Target, addiction module toxin of the HicA family: MAKARQVRAALERDGWRLVRQTGSHRLYRKGEMTAVFAFHDREDIGRPMMARIARQFGYTLEELRRMV

Starting antibody Fv, numbered sequentially along each chain: VH: QVQLVQSGAEVKKPGSSVKVSCKASGGTSKISMISWVRQAPGQGLEWMGWINANVRRANYAQKFQGRVIITADESSNTAYMELNSLKSEDTAVYYCAKDTDYFDDFSGYDDDIGLDIWGQGTMVTVSS VL: DIVLTQTPLSLPVSLGDQASISCRSSQSLVDSKGNTYLHWYLQKPGQSPKLLIYKASNRFSGVPDRFSGSGSGTDFTLKISRVEAEDLGVYFCSQEYEPPYATFGAGTKLELK

Structure prediction before any mutation:
């Protein structure tokens, strides 16, 4: 189980940047690709949530887990 | 309201291919996340695969791996499902279906509510 | 793959009856935060499936309050307090515990006696 800040940092290392946060929405961009996710840095991210993050950012679950 | 409109019914020979289209229309949503589900006559629902057009990534059920190609064309707001090497067992109604918009609240919880919008279905009949 | 087993496969009713449909999962659909990834769909005759209940117990927009969902872990139930003619059709449970993979139960046909 990983912390939300660790997952966010991994995404940022792979080129994702936060470009908008309005209310509950956080929009990330990498080139022409976009993804939405809310990170609360102290939150633990379990396997089902990790899979959802992977879906939103365009990774397999295994790819994302290796990046964290 | 957003609607998913699918291409018309098709009759195919064994060994051929079919490509079903699914266009999002109405409302302001761009095509983004689309699943494909089929239903053989008198049978249940069978998930085939999924595409996230925002990140150009598709995933397929293992049963269909190697035979199905799911794509999306953002300029025409259309997703496609191509099924190759057709067999009589592939006779079914093919549905596209959309997940909820991902701009919903993500306050530490996934707003995945399942498939809330479905196309009208496309009958594909495979017969000699 | 996660297997969903629905019972009964056929449920004959009279209009006005209470109906209860079961869905059992081969593994827990509840994460460590208590989120449940089980949904219910209705497919009326000649129509596409429509979402009824999401995350086990939440009615989708426009779904009448005579529909209710309950359950946790591996055992889930859909209840209809008073069956109306428009409720006839096939009910499917579905899981999305780890997207993008989804599975469906075999369906329960709600039909008139």
């Amino acid at each position: 189980m990983a912390k939300a800040r660790q997952v966010r940092a991994a995404l940022e290392r792979d080129g994702w940047r936060l470009v908008r946060q309005t209310g509950s929405h956080r929009l990330y961009r990498k080139g022409e690709m976009t993804a939405v996710f809310a990170f609360h840095d102290r939150e633990d991210i379990g396997r089902p949530m990790m899979a959802r993050i992977a879906r939103q950012f365009g990774y397999t679950l295994e790819e994302l887990r290796r990046m964290v | 309201q957003v609607q998913l409109v699918q291409s018309g019914a098709e009759v195919k020979k064994p060994g051929s291919s079919v490509k079903v289209s699914c266009k999002a229309s109405g409302g302001t949503s761009k095509i983004s996340m689309i699943s494909w589900v089929r239903q053989a006559p008198g049978q249940g629902l069978e998930w085939m695969g999924w595409i996230n057009a925002n990140v150009r990534r598709a995933n397929y059920a293992q049963k269909f791996q190697g035979r199905v190609i799911i794509t999306a064309d953002e300029s025409s707001n259309t997703a496609y499902m191509e099924l190759n090497s057709l067999k009589s067992e592939d006779t079914a109604v093919y549905y596209c279906a959309k997940d909820t918009d991902y701009f919903d609240d993500f306050s530490g919880y996934d707003d995945d509510i399942g498939l809330d919008i479905w196309g009208q279905g496309t009958m594909v009949t495979v017969s000699s | 793959d996660i297997v969903l087993t629905q019972t009964p496969l056929s449920l004959p009713v009279s209009l006005g009856d209470q109906a209860s449909i079961s869905c059992r999962s081969s593994q827990s659909l509840v994460d460590s935060k208590g989120n449940t990834y089980l949904h219910w769909y209705l497919q009326k005759p000649g129509q596409s499936p429509k979402l009824l209940i999401y995350k086990a117990s939440n009615r989708f927009s426009g779904v009448p309050d005579r529909f209710s969902g309950s359950g946790s872990g591996t055992d889930f139930t859909l209840k209809i307090s008073r069956v109306e003619a428009e409720d006839l059709g096939v009910y499917f449970c579905s899981q999305e515990y780890e997207p993008p993979y989804a599975t469906f139960g075999a369906g329960t046909k709600l039909e008139l006696k």

No laboratory measurements were made, and every structure and every effect described here was a computed prediction.

## Candidate 1

Relative to the starting design, VH D112G with VL Y37H gave weaker predicted binding. VH Asp112, in CDR-H3, had formed salt bridges with the target's helical residues Arg52 and Arg55, whereas glycine made no stable contact. In CDR-L1, VL His37 still lay against Arg52, as the tyrosine had, and added a hydrogen bond to it. The pose shifted: VH Asp101 took over the salt bridges, while VH Tyr102 and Phe103 lost contact with target Val36 and Leu27, respectively. Removing the side chain beside Arg52 may have unsettled the interface, but the effects of the two mutations could not be separated. Neither was kept.

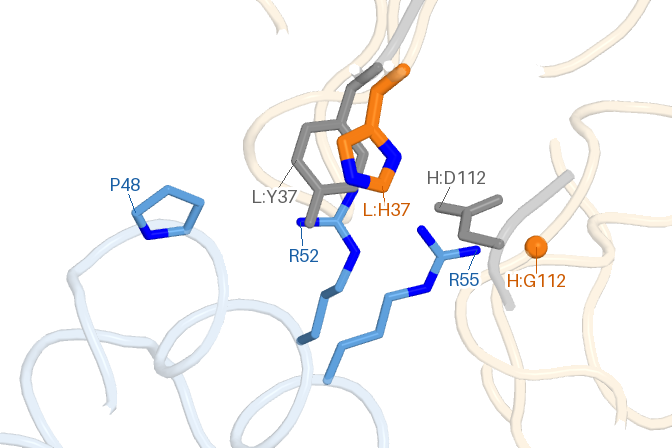
VL Y37H and VH D112G near target Pro48, Arg52 and Arg55, with old side chains in gray, new ones in orange and target residues in blue. In every panel, a dashed line is a polar contact in that particular model; the text goes by what most predictions agree on, which may be fewer bonds.

## Candidate 2

Predicted binding after VH R57N and VL D31L was worse than that of the best design so far. VH Arg57, in CDR-H2, had rested on target Gly58, hydrogen-bonded to its backbone and formed a salt bridge with target Glu63. The shorter, neutral asparagine retained only the packing. In CDR-L1, VL Leu31 touched target Pro48 as the aspartate had. Loss of the arginine's polar contacts was the more evident explanation, although it was not tested alone. Both mutations were discarded.

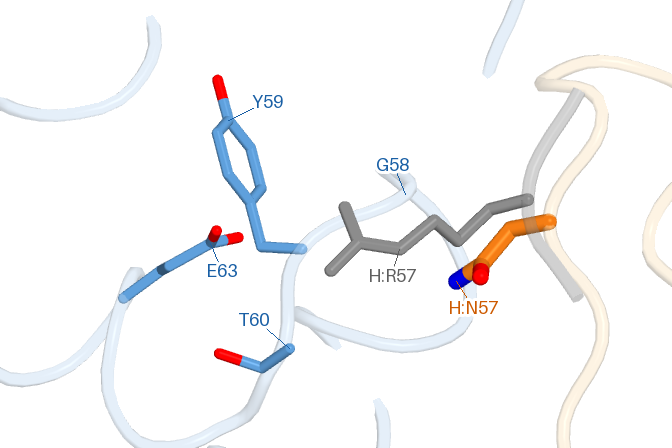
VH R57N with target Gly58, Tyr59, Thr60 and Glu63.

## Candidate 3

In the VH V55T variant, predicted recognition of the target was far poorer than in the best design so far. VH Val55, in CDR-H2, had nestled against the target's Trp16, Met33, Phe57 and Gly58. With threonine, no reliable binding arrangement was obtained. Threonine has nearly the shape of valine but replaces a methyl group with a hydroxyl, so the result suggested that this hydrophobic patch could not repay the cost of burying a polar group. Valine was retained.

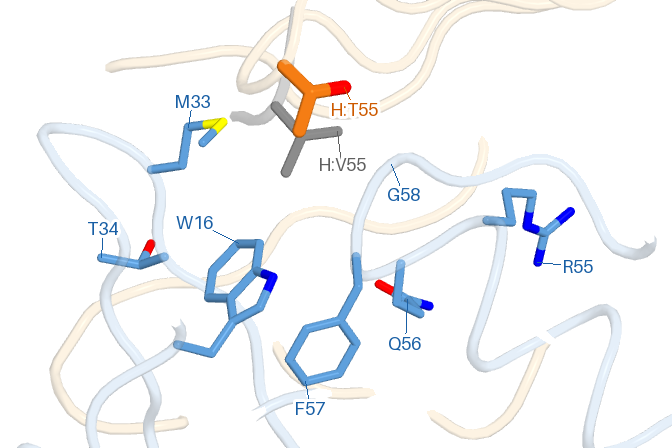
VH V55T with nearby target residues, including Trp16, Met33, Phe57 and Gly58.

## Candidate 4

VH G108S was predicted to favor complex formation over the best design so far. Neither glycine nor serine at this CDR-H3 position contacted the target consistently, and nearby VH Phe103 lost its packing against target Leu27 and Val36. The contacts therefore did not explain the gain. Serine allows fewer backbone conformations than glycine and may have steadied the long loop. This candidate became the best design so far, and G108S was carried forward.

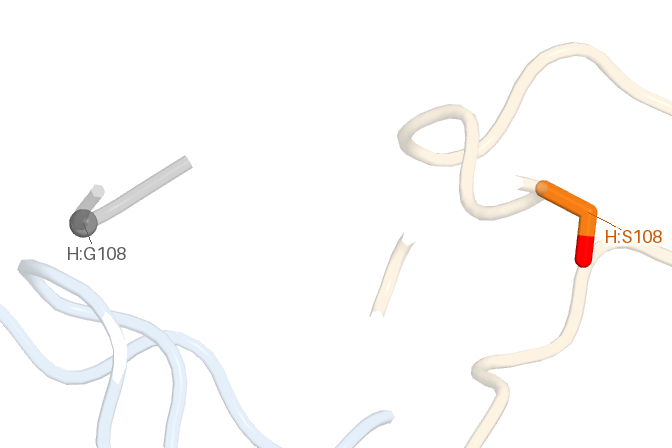
VH G108S, with the previous binder superimposed on the new pose and no target residue close enough to be drawn.

## Candidate 5

Evaluation of VH F103D suggested poorer predicted binding than for the best design so far. By this stage CDR-H3 position 103 had no persistent target contact, and aspartate made none either. Elsewhere, VH Asp112 and VL Glu96 lost their salt bridges to target Arg55, and Glu96 also lost its backbone hydrogen bond to target Arg52. VL Lys33 and Tyr37 gained contact with target Met49 and Pro48, respectively. The effect appeared indirect, its cause remained uncertain, and the mutation was dropped.

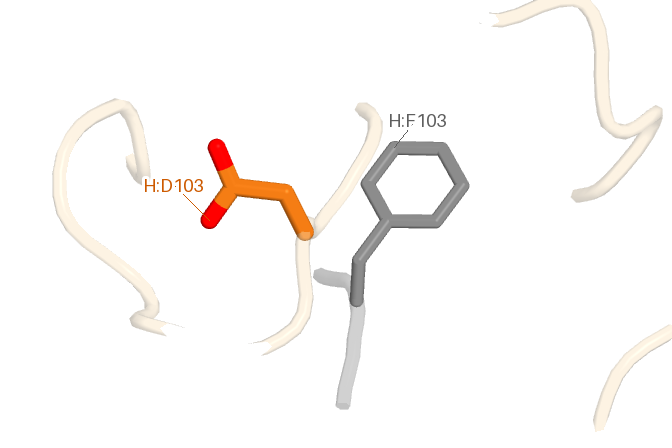
VH F103D, with no target residue near enough to be shown.

## Candidate 6

Against the best design so far, VH D104Y gave roughly equivalent predicted binding. The CDR-H3 aspartate had not engaged the target, whereas the tyrosine lay against His25 and Val36 on the target's strands. The pose shifted, however: VH Tyr102 and Phe106 left Val36, and VH Val55 left target Trp16. The new aromatic contacts seemed to replace existing ones rather than add to them, and the mutation was not adopted.

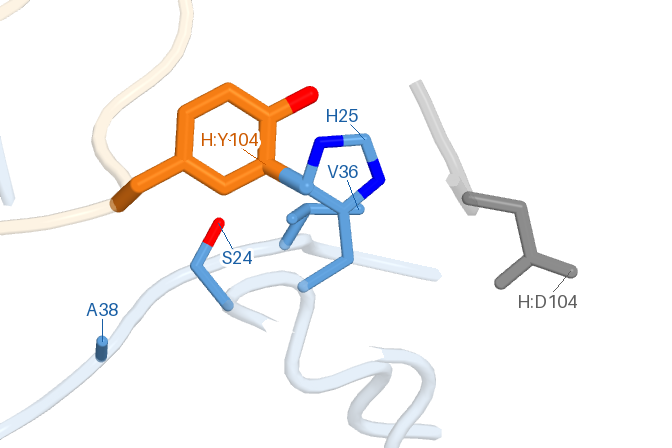
VH D104Y with target Ser24, His25, Val36 and Ala38, the previous binder being superimposed on the new pose.

## Candidate 7

Binding after VH R57F and VL Y97D was predicted to be much worse than that of the best design so far. VH Phe57 spread over the target's Gly58, Tyr59 and Thr60 but could not supply the arginine's hydrogen bond to Gly58 or its salt bridge to Glu63. In CDR-L3, VL Asp97 still touched target Pro48 but lacked the backbone hydrogen bond that Tyr97 had made to target Arg52. VL Glu96 also lost its bonds to Arg52 and Arg55, and VH Arg56 its salt bridge to target Glu32. Added ring packing apparently did not offset polar losses on both chains, though the share of each mutation was unknown. Neither was retained.

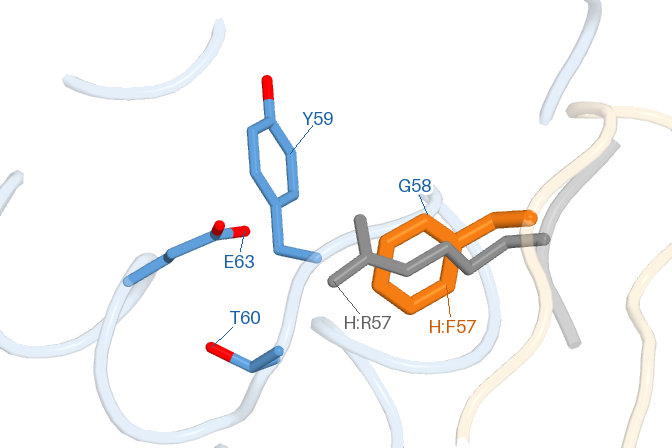
VH R57F beside target Gly58, Tyr59, Thr60 and Glu63.

## Candidate 8

In the VH M33I variant, modelled recognition of the target was poorer than in the best design so far. The CDR-H1 methionine had packed against target Gln56, whereas isoleucine met the adjacent Arg55. The VL Glu96 salt bridge to Arg55 and the VL Tyr97 backbone hydrogen bond to target Arg52 disappeared, despite some new VL packing on target Pro48 and Leu61. The stiffer, β-branched side chain may have fitted this helix less well than flexible methionine, which was kept.

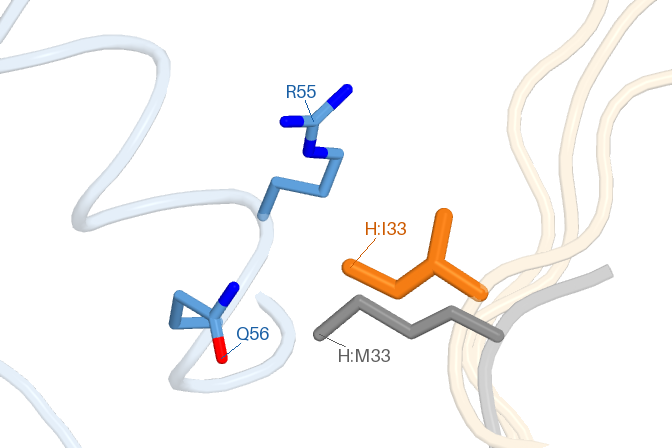
VH M33I with target Arg55 and Gln56.

## Candidate 9

VH D105L with VL Y97F was predicted to leave complex formation about the same as in the best design so far. In CDR-H3, Leu105 reached target Met49, which the aspartate had not, but VH Phe106 lost contact with target His25 and Val36, possibly cancelling any benefit. VL Phe97 preserved both the packing on target Pro48 and the backbone hydrogen bond to Arg52, suggesting that the tyrosine hydroxyl was dispensable. The pair was not carried forward.

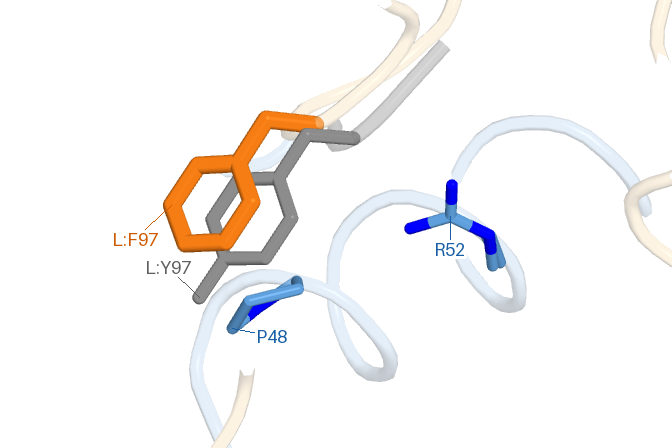
VL Y97F with target Pro48 and Arg52.

## Candidate 10

Evaluation of VL Y101P with VL A102I indicated better predicted binding than for the best design so far. Neither CDR-L3 position had a steady target contact before or after mutation. Around them, VL Lys33 gained a hydrogen bond to the backbone of target Asp44 and VL Glu98 gained packing on target Pro48, while VL Pro99 left target Ala51 and Arg55, and VH Tyr102 left Val36. Proline and isoleucine both restrict the backbone and may have repositioned the VL loops, but neither could be credited individually. Both joined VH G108S in the new best design so far.

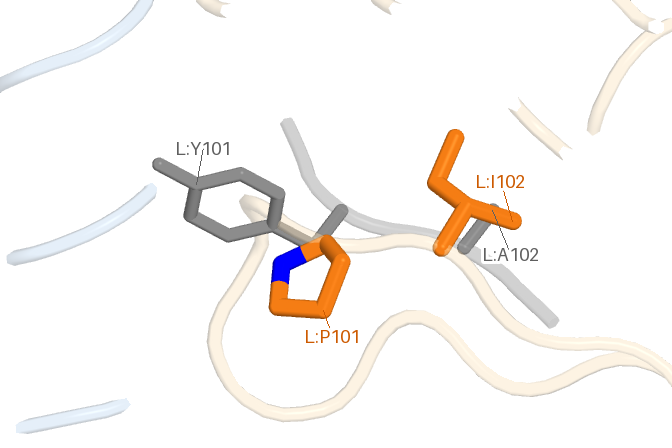
VL Y101P and A102I, with no target residue close enough to be drawn.

## Candidate 11

Compared with the best design so far, VH F103D with VL E98D gave similar predicted binding. VL Asp98, in CDR-L3, kept the glutamate's packing and salt bridge with target Arg47 but no longer reached Pro48, suggesting that either acid could serve. VH position 103 again made no stable contact, while VH Asp104 gained a backbone hydrogen bond to target Arg20. The salt bridges from VH Asp112 and VL Glu96 to target Arg55 were lost as in candidate 5, this time without a clear penalty, so their loss alone was unlikely to explain that earlier result. Neither mutation was adopted.

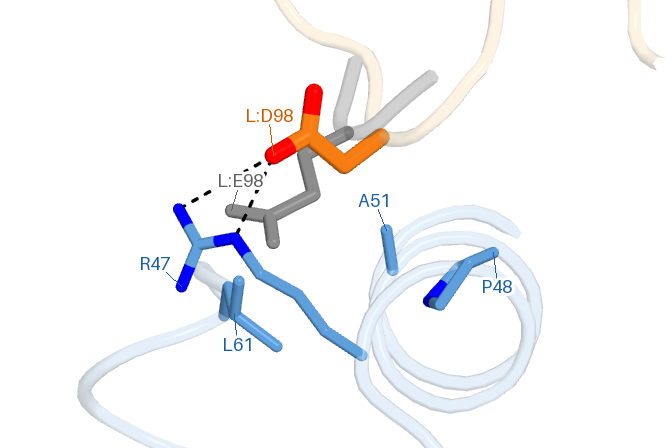
VL E98D with target Arg47, Pro48, Ala51 and Leu61.

## Candidate 12

Predicted binding after VH F103H and VH D112Y was on par with that of the best design so far. His103 only grazed target Val36. Tyr112 gave up the aspartate's salt bridges to target Arg52 and Arg55 but still packed against Arg52, and VH Asp99 gained packing on Arg55. Taken with the glycine in candidate 1, this hinted that a side chain against Arg52 mattered more than its charge, although both comparisons included a second mutation. The pair was set aside.

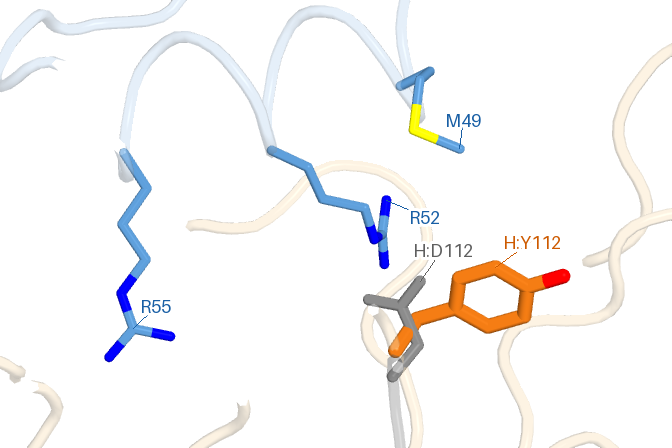
VH D112Y with target Met49, Arg52 and Arg55.

## Candidate 13

In the variant carrying VH F103H alone, predicted recognition was about equal to that of the best design so far. Like phenylalanine, histidine held no lasting target contact. VH Tyr102 regained target Val36 while VH Tyr109 lost target Phe37, consistent with a small reshuffling of CDR-H3 on the strands. Phenylalanine was retained.

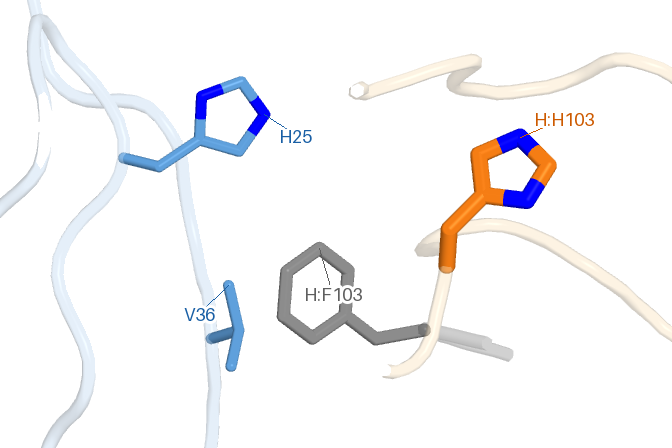
VH F103H with target His25 and Val36.

## Candidate 14

VH S107T with VH S108N was expected to leave complex formation essentially unchanged from the best design so far. Neither CDR-H3 position engaged the target before or after mutation, and only the contact between VH Tyr109 and target Phe37 was lost. This stretch appeared to tolerate other small polar residues. Both serines were kept.

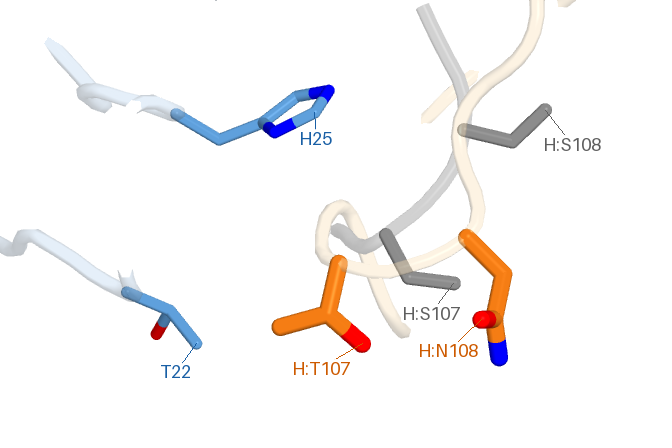
VH S107T and S108N with target Thr22 and His25.

## Candidate 15

Evaluation of VH N59H with VH D110P suggested little change in predicted binding from the best design so far. In CDR-H2, Asn59 had brushed target Thr60, and histidine lightly touched both Tyr59 and Thr60. CDR-H3 position 110 had no steady contact as either residue. VH Asn54 gained a backbone-to-backbone hydrogen bond with target Thr34, while VH Phe106 lost target Arg20, Thr22 and Leu27. These changes may have balanced, and neither mutation was carried forward.

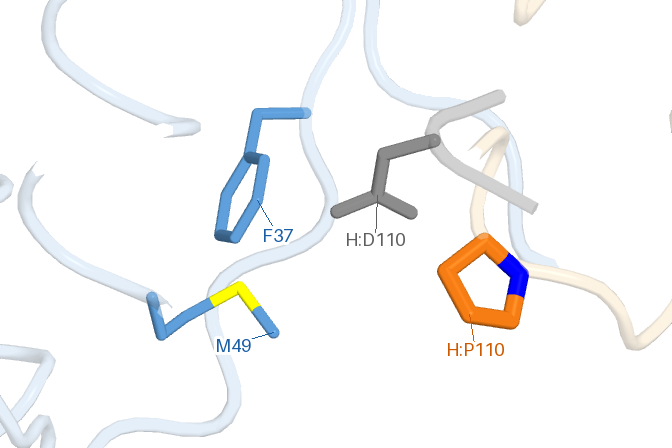
VH D110P with target Phe37 and Met49.

## Candidate 16

Relative to the best design so far, VL Y97V gave comparable predicted binding. Valine maintained the packing on target Pro48 and the backbone hydrogen bond to Arg52. Elsewhere, VH Asn54 gained its backbone bond to target Thr34, VH Phe106 left target Thr22 and Leu27, and VL Lys33 lost its bond to target Asp44. Since tyrosine, phenylalanine and valine all preserved the Arg52 bond and aspartate had not, position 97 seemed to need nonpolar character rather than a ring. Tyrosine was retained.

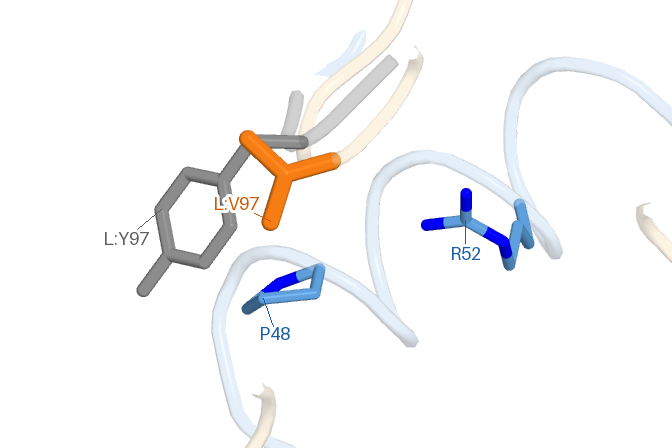
VL Y97V with target Pro48 and Arg52.

## Final design and target preferences

The best design overall was candidate 10, which carried VH G108S, VL Y101P and VL A102I. Its interface was modelled with confidence, and its predicted binding was far better than that of the starting design.

Final sequence: VH: QVQLVQSGAEVKKPGSSVKVSCKASGGTSKISMISWVRQAPGQGLEWMGWINANVRRANYAQKFQGRVIITADESSNTAYMELNSLKSEDTAVYYCAKDTDYFDDFSSYDDDIGLDIWGQGTMVTVSS VL: DIVLTQTPLSLPVSLGDQASISCRSSQSLVDSKGNTYLHWYLQKPGQSPKLLIYKASNRFSGVPDRFSGSGSGTDFTLKISRVEAEDLGVYFCSQEYEPPPITFGAGTKLELK

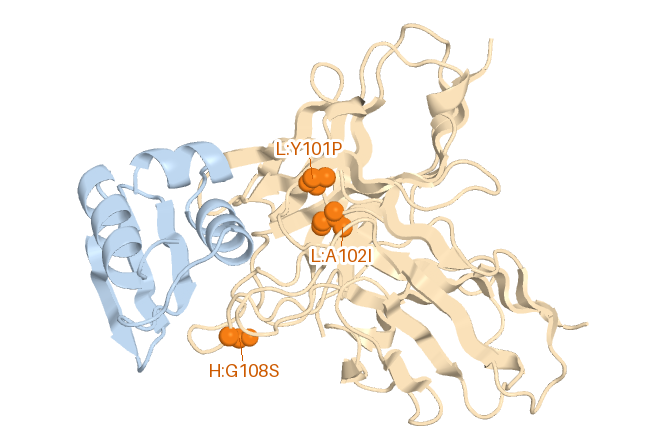
The final complex, with the target in pale blue, the binder in pale orange and side chains differing from the start as orange spheres.

The predictions favored a nonpolar side chain at VH 55, against the target's Trp16, Met33, Phe57 and Gly58, and a long basic one at VH 57, reaching the Gly58 backbone and Glu63. The target's arginine-rich helix was met by acids: VH Asp99, VH Asp112 and VL Glu96 around Arg52 and Arg55, and VL Glu98 at Arg47. Tyrosine was tolerated at VH 112 and aspartate at VL 98, each alongside another mutation. VH Met33 and Trp50 covered Arg55, and VL 97 suited a hydrophobic residue against Pro48, with its backbone bonded to Arg52. The aromatic VH Phe106 and Tyr109 lay across the target's strands, although their individual contacts varied at little predicted cost.

The predictions disfavored threonine at VH 55, isoleucine at VH 33, and combinations that removed VH Arg57, placed glycine at VH 112 or put aspartate at VL 97. Aspartate at VH 103 offered no benefit, and added hydrophobic contacts from VH 104 or 105 came with losses elsewhere. The predicted gains came from CDR-H3 and CDR-L3 positions without steady target contacts, which favored preserving the contact residues while adjusting the loops that presented them.